# Editing a minibinder against a DUF1643 domain-containing protein

The target is a DUF1643 domain-containing protein from Chitinophaga.

Target sequence: MRKGAKISTCGQFRYQLWRIWDETKPLVLFIMLNPSTADSDQDDPTIRRLIGFCHRWGAGGFFVGNLNPYRTSSPSELMKFLETGCTQGERIEMAVRNQNEVKHMAANVAFCVAAWGAHIYSSASKEPLEYKTILGDVPFYCLGLTKGGYPRHPLYLPYSAQLLTWPDSQPIEKP

Starting binder: MSKRKRYRLDVPPSEDKLMRRLARILNKMIERGNAETPAFEVLYKHFKSTAKALGVDVLLTVTVE

Here is the predicted structure of the unmutated complex.
């Protein structure tokens, strides 16, 4: 298995993470809220779930991108960073860098999966058309919706969870 | 000796970007022997649904060797 990540020199931002075991098979891009601190060389419970989903689908690996590249496992720390942790200019530069990194990963996958969950940051991301515009025409799915209409995070989802079109979450018609 | 299946996707030309993208992905998966996977099934169903919405007929031919 090839694994790696693109992490800023200061260690505070993760722009890419990948786990690839068969490059002859389709690859997947998962887009989540933000990276945790345990993602570089070790698989946390979320990454183990993604590996399991990809194997079930017949995929050869995946990339992880995020709505925000700021590395933390703390929702309150993420909010504090978004509110006061950088200048507006720095925020824009990081967002542009992050979008370009997500676009780069998307160029190498068969499809994307929206998986950022329901969070206050996620309310600003209820406009999935921005991602269709940035990612072009990459097929875009999710593993279900929360009560608020956000794409579910994969942790604790059964491997039987269906891929649904994002953002309309329609089941793909049976043959 | 197990029989092998060969897949061919017949798609009329389309200017729709999603149709073209899905066709490229599906053809690449066929070329690499990945047409009998759940990922292929999902992408092909999405492709058929998109084609229906555009009034485009598409055909997947399976030949047993």
């Amino acid at each position: 298995m090839r694994k790696g990540a693109k992490i800023s020199t200061c260690g505070q931002f993760r722009y890419q993470l990948w786990r690839i075991w068969d490059e002859t098979k389709p690859l997947v891009l998962f887009i989540m809220l933000n990276p945790s601190t345990a993602d570089s060389d070790q698989d946390d419970p979320t990454i183990r779930r993604l590996i399991g989903f990809c194997h079930r689908w017949g995929a050869g690996g995946f990339f992880v991108g995020n709505l925000n590249p700021y590395r933390t496992s703390s929702p309150s720390e993420l909010m504090k960073f978004l509110e006061t942790g950088c200048t507006q200019g720095e925020r824009i530069e990081m967002a542009v860098r992050n979008q370009n990194e997500v676009k780069h990963m998307a160029a190498n996958v068969a499809f994307c999966v929206a998986a950022w969950g329901a969070h206050i940051y996620s309310s600003a991301s209820k406009e999935p058309l921005e991602y269709k515009t940035i990612l072009g025409d990459v097929p875009f799915y999710c593993l279900g919706l929360t009560k608020g209409g956000y794409p579910r995070h994969p942790l604790y989802l059964p491997y039987s969870a269906q891929l649904l079109t994002w953002p309309d979450s329609q089941p793909i018609e049976k043959p | 000796m197990s029989k092998r299946k060969r897949y061919r996707l017949d798609v009329p030309p389309s200017e729709d970007k999603l149709m073209r993208r899905l066709a490229r992905i599906l053809n690449k998966m066929i070329e690499r022997g990945n047409a009998e996977t759940p990922a292929f099934e999902v992408l092909y169903k999405h492709f058929k649904s998109t084609a229906k919405a555009l009034g485009v007929d598409v055909l997947l031919t399976v030949t047993v060797e």

All structures and binding effects here are predicted by a model, and none has been measured in an experiment.

## V to I at position 42

We begin with V to I at position 42, in the binder's second helix, and the calculation is indifferent. Valine rests against the target's Y141, L163 and I172. Isoleucine, similarly hydrophobic, keeps the first two but loses I172. We stay with the starting design.

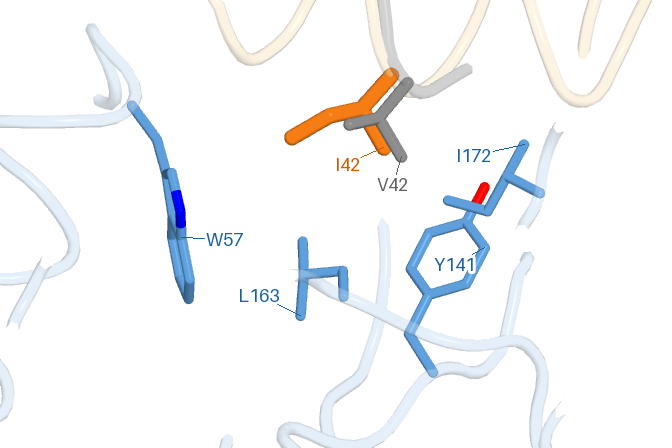
V to I at position 42, with the old side chain gray, the new one orange, and target residues W57, Y141, L163 and I172 blue. Each close-up shows one of several predicted models, with close polar atoms joined by dashes; a bond that most other predictions lack is treated as absent in the text.

## R to H at position 32

Next, R to H at position 32, in the first helix, is disfavored. Both side chains touch target T24, but only arginine hydrogen bonds to the backbone of target E23. Losing that bond may be the cost, and we set the edit aside.

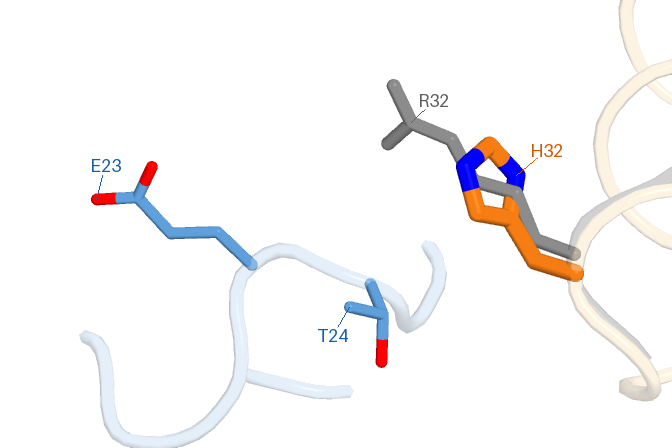
R to H at position 32, beside target E23 and T24.

## T to S at position 37, L to P at position 43

Together, T to S at position 37 and L to P at position 43 are strongly disfavored. The loop threonine lay against target G58, and the leucine against target F111, P139 and Y141. Now the binder cannot be placed reliably. Proline tends to break helices, making it a suspect, but this step does not separate the edits.

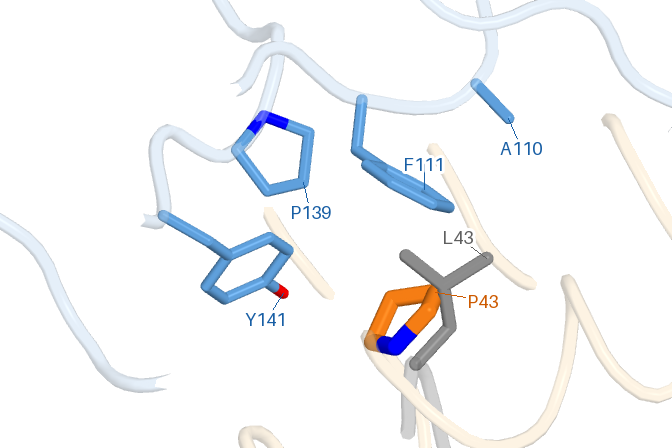
L to P at position 43, with target A110, F111, P139 and Y141.

## N to R at position 27

The calculation favors N to R at position 27, in the first helix. Neither residue has a steady partner on the target. Elsewhere, binder L18 gains contact with target P139 and binder K17 loses target D137, but the contacts do not really explain the gain. We carry R27 forward in the best design so far.

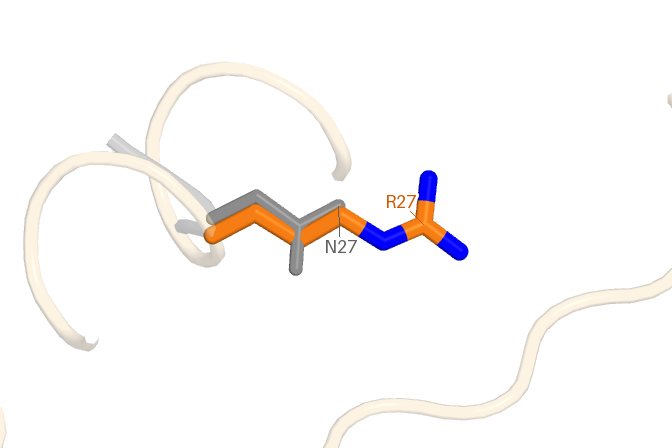
N to R at position 27, with no target residue near enough to draw.

## R to H at position 32, K to R at position 48

On that new background, R to H at position 32 with K to R at position 48 is strongly disfavored. Binder R32 had its bond to target E23, while K48, in the second helix, only grazed target P175. The variant has no dependable placement, so we cannot trace the cause, and we drop the pair.

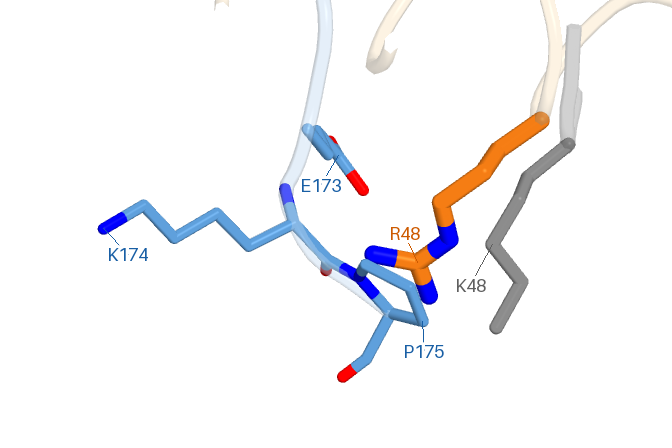
K to R at position 48, laid onto the earlier design's pose, near target E173, K174 and P175.

## N to S at position 34

N to S at position 34, in the loop between the helices, is heavily disfavored. Asparagine hydrogen bonds to the backbone of target T24 and leans on target K25. With serine, the model finds no convincing complex. Serine is polar too, but perhaps too short to make that bond. We keep asparagine.

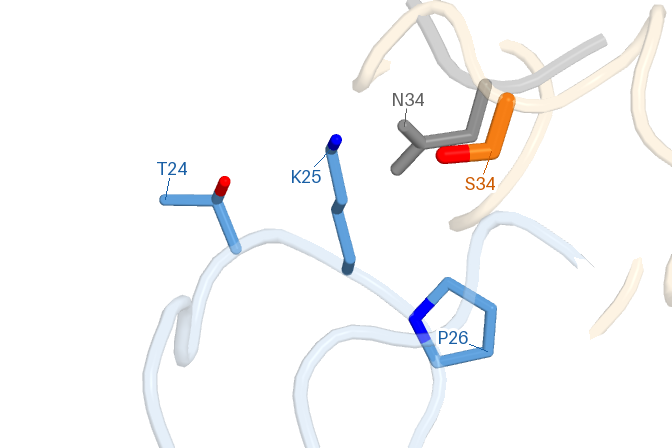
N to S at position 34, with target T24, K25 and P26.

## L to A at position 18, K to E at position 45

The calculation strongly disfavors L to A at position 18 combined with K to E at position 45. In the first helix, alanine gives up leucine's contact with target P139. In the second, lysine lay on target I172, whereas glutamate meets target E173. Lost hydrophobic contact and neighboring negative charges could both contribute, and neither edit stays.

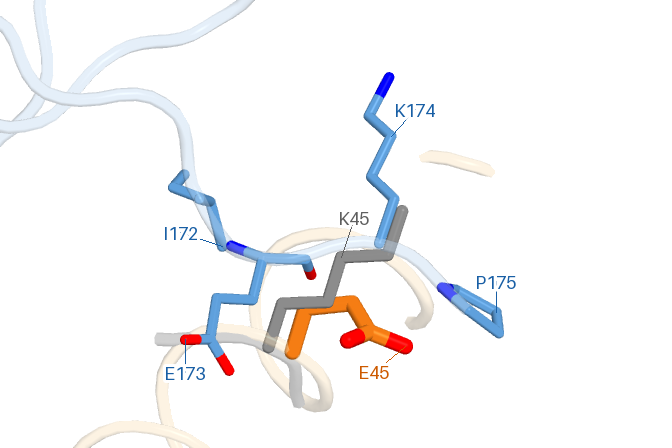
K to E at position 45, with target I172, E173, K174 and P175.

## R to H at position 32, P to I at position 38

R to H at position 32 with P to I at position 38 is favored. Histidine again touches target T24 without the bond to E23. At the start of the second helix, proline touched only target W57, while isoleucine reaches target R56 as well.

Since histidine alone was disfavored earlier, isoleucine's broader packing is a plausible source of the gain, though we have not seen it alone. Both edits join R27 in the best design so far.

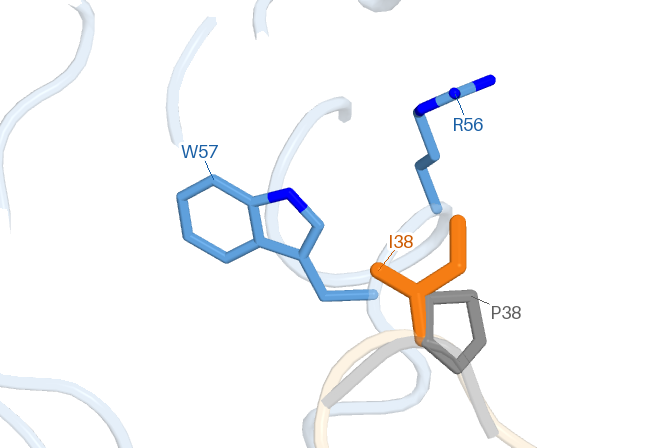
P to I at position 38, beside target R56 and W57.

## A to M at position 39

A to M at position 39, in the second helix, is neither favored nor disfavored. The backbone hydrogen bond to target W57 survives, and methionine also reaches target P26, V28, A59 and F111. However, binder L22 and L43 lose target P139, and binder N34 loses target K25. These changes may cancel, and alanine stays.

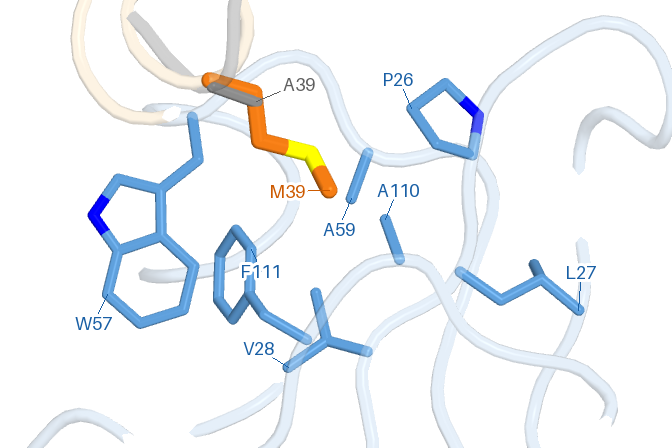
A to M at position 39, among target P26, V28, W57, A59 and F111.

## K to R at position 17, N to L at position 34

Pairing K to R at position 17 with N to L at position 34 is strongly disfavored. In the first helix, arginine touches target D137 just as lysine did. Leucine still meets target K25, but its side chain cannot hydrogen bond to T24. That looks the likelier cause, given the serine result. We discard both.

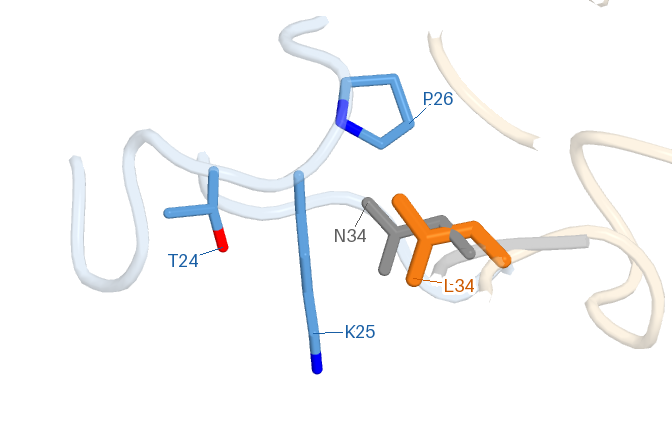
N to L at position 34, with target T24, K25 and P26.

## A to M at position 39, S to E at position 49

A to M at position 39 with S to E at position 49 comes out about even. Methionine makes the same wider contacts as before. Farther along the helix, serine only brushed target I172 and E173, and glutamate finds no steady partner. Again the extra packing brings no predicted advantage, so we keep neither edit.

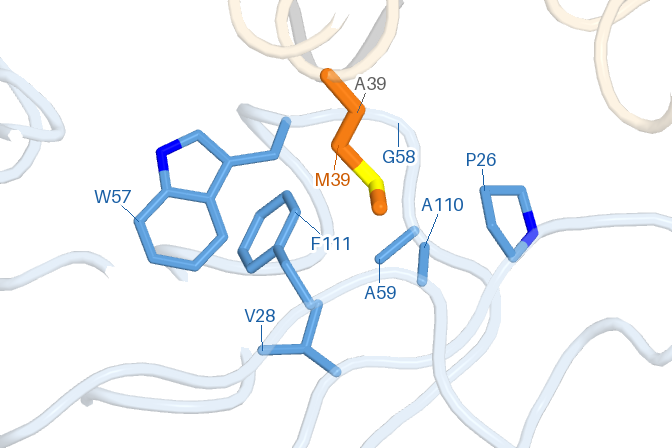
A to M at position 39, near target P26, V28, W57, A59 and F111.

## N to D at position 34

The calculation disfavors N to D at position 34. Aspartate forms a salt bridge with target K25 but loses the bond to the T24 backbone. It has nearly asparagine's shape without the amide's hydrogen bond donor, which suggests that donating this bond matters more than pairing charges. Asparagine remains.

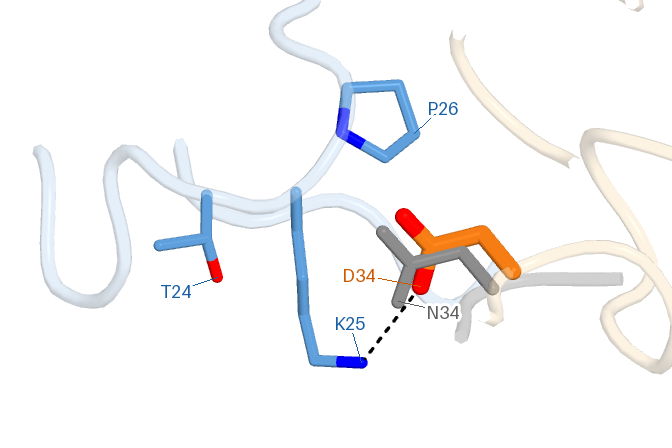
N to D at position 34, beside target T24, K25 and P26.

## K to M at position 17, L to I at position 22

K to M at position 17 and L to I at position 22 together leave the prediction about level. These first-helix positions keep their respective target partners, D137 and P139. The positive charge at position 17 seems dispensable, but the best design so far is unchanged.

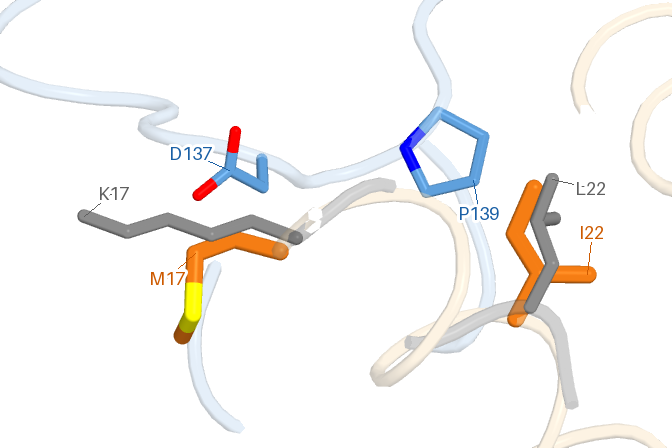
L to I at position 22 and K to M at position 17, with target D137 and P139.

## T to S at position 37

By itself, T to S at position 37 makes little difference to the calculation. Threonine rests on target G58, while serine, a methyl group smaller, only skims W57 and G58. We retain threonine. This tolerance points toward proline as the trouble in the earlier pair, although the background has since changed.

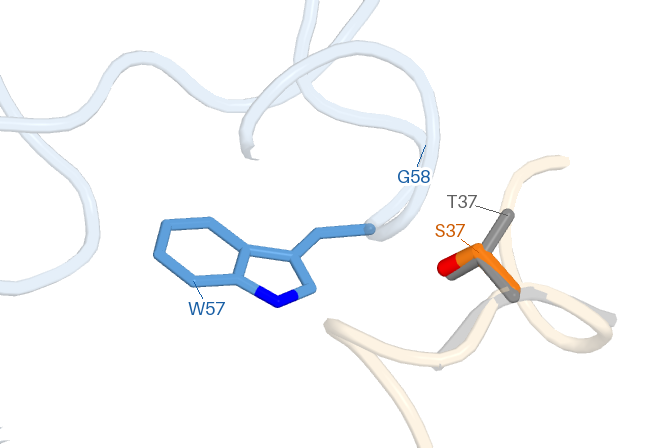
T to S at position 37, beside target W57 and G58.

## T to R at position 37, A to V at position 39

T to R at position 37 with A to V at position 39 is heavily disfavored. The original small residues sit close against target G58 and W57, and the variant yields no trustworthy arrangement. Arginine might crowd the loop, or branched valine might disturb the backbone bond to W57. We cannot tell which, and adopt neither.

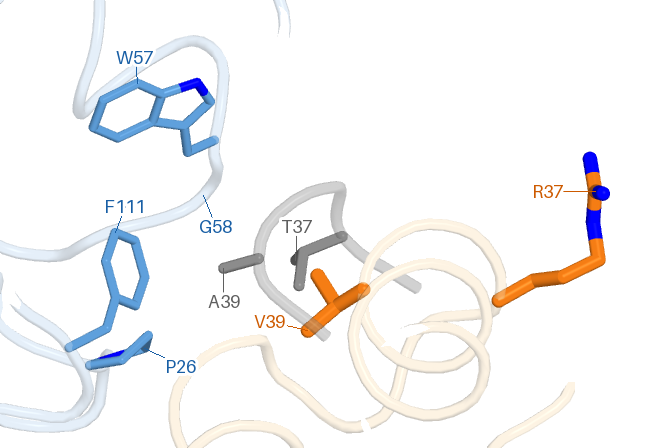
A to V at position 39 and T to R at position 37, laid onto the earlier design's pose, with target P26, W57, G58 and F111.

## L to W at position 18, L to Y at position 22

The calculation is neutral on L to W at position 18 with L to Y at position 22. Where leucine hardly reached target D137, tryptophan hydrogen bonds to its backbone. Tyrosine keeps target P139 and bonds to the backbone of target A110. Binder K17 and R21 lose their packing around D137, possibly offsetting these gains, and both leucines stay.

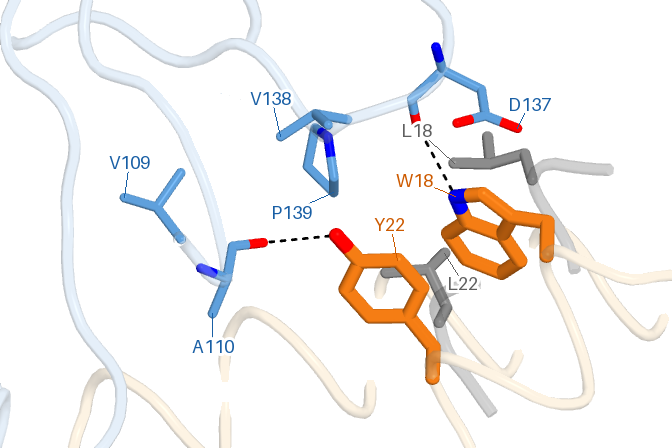
L to Y at position 22 and L to W at position 18, with target A110, D137 and P139.

## A to Q at position 39

A to Q at position 39 is strongly disfavored. Alanine sat against target W57, and with glutamine the binder's placement becomes uncertain. Size alone is an unlikely reason, because methionine was tolerated. More probably, a polar amide suits this largely hydrophobic pocket poorly. We keep alanine.

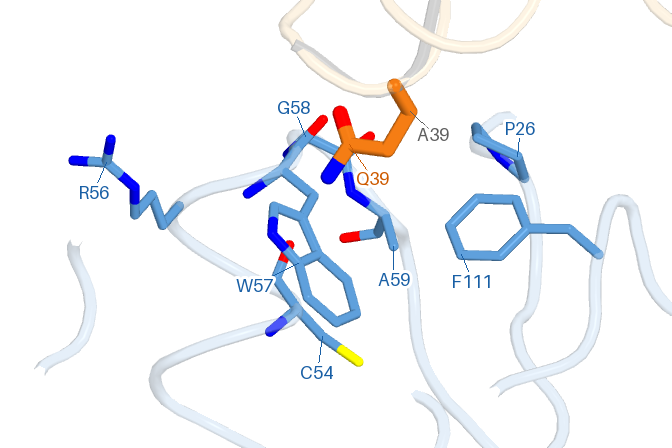
A to Q at position 39, laid onto the earlier design's pose, among target P26, W57, A59 and F111.

## K to E at position 48

K to E at position 48 is neither favored nor disfavored. In the best design so far, this lysine forms a salt bridge with target E173, whereas glutamate touches target P175 instead. The bridge apparently contributes little, and the edit is not carried forward.

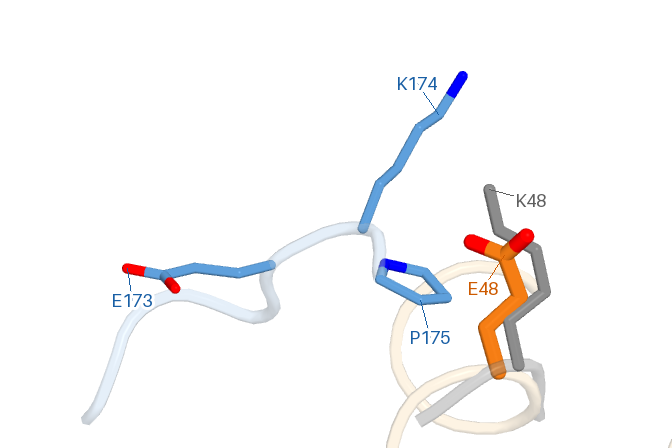
K to E at position 48, with target E173, K174 and P175.

## The resulting design and what this target wants

The best design overall carries N to R at position 27, R to H at position 32 and P to I at position 38. The calculation strongly favors it over the start and models its interface confidently.

Final binder: MSKRKRYRLDVPPSEDKLMRRLARILRKMIEHGNAETIAFEVLYKHFKSTAKALGVDVLLTVTVE

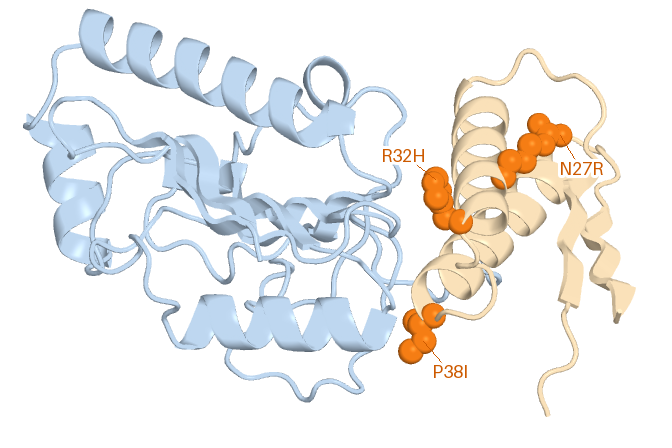
The final complex, with the target pale blue, the binder pale orange and side chains that differ from the start as orange spheres.

The predictions favor two helices with hydrophobic faces, joined by a loop with a precise polar contact. Binder L22, I25 and M29 cover target P139, A110 and P26. Binder V42 and L43 pack around target Y141, to which binder H46 hydrogen bonds. In the loop, N34 bonds to the target's T24 backbone and is preferred over serine, leucine and aspartate, though leucine appears only in a pair.

Beside target W57, the favored design has a small residue at position 37, hydrophobic isoleucine at 38, and alanine at 39, where methionine is also tolerated. Arginine at 27 is favored for reasons the contacts leave open.

The predictions argue against glutamine at 39 and, on evidence from paired edits only, against proline at 43, alanine at 18 with glutamate at 45, arginine at 37 with valine at 39, and histidine at 32 with arginine at 48. Extra contacts or salt bridges do not by themselves improve predicted binding.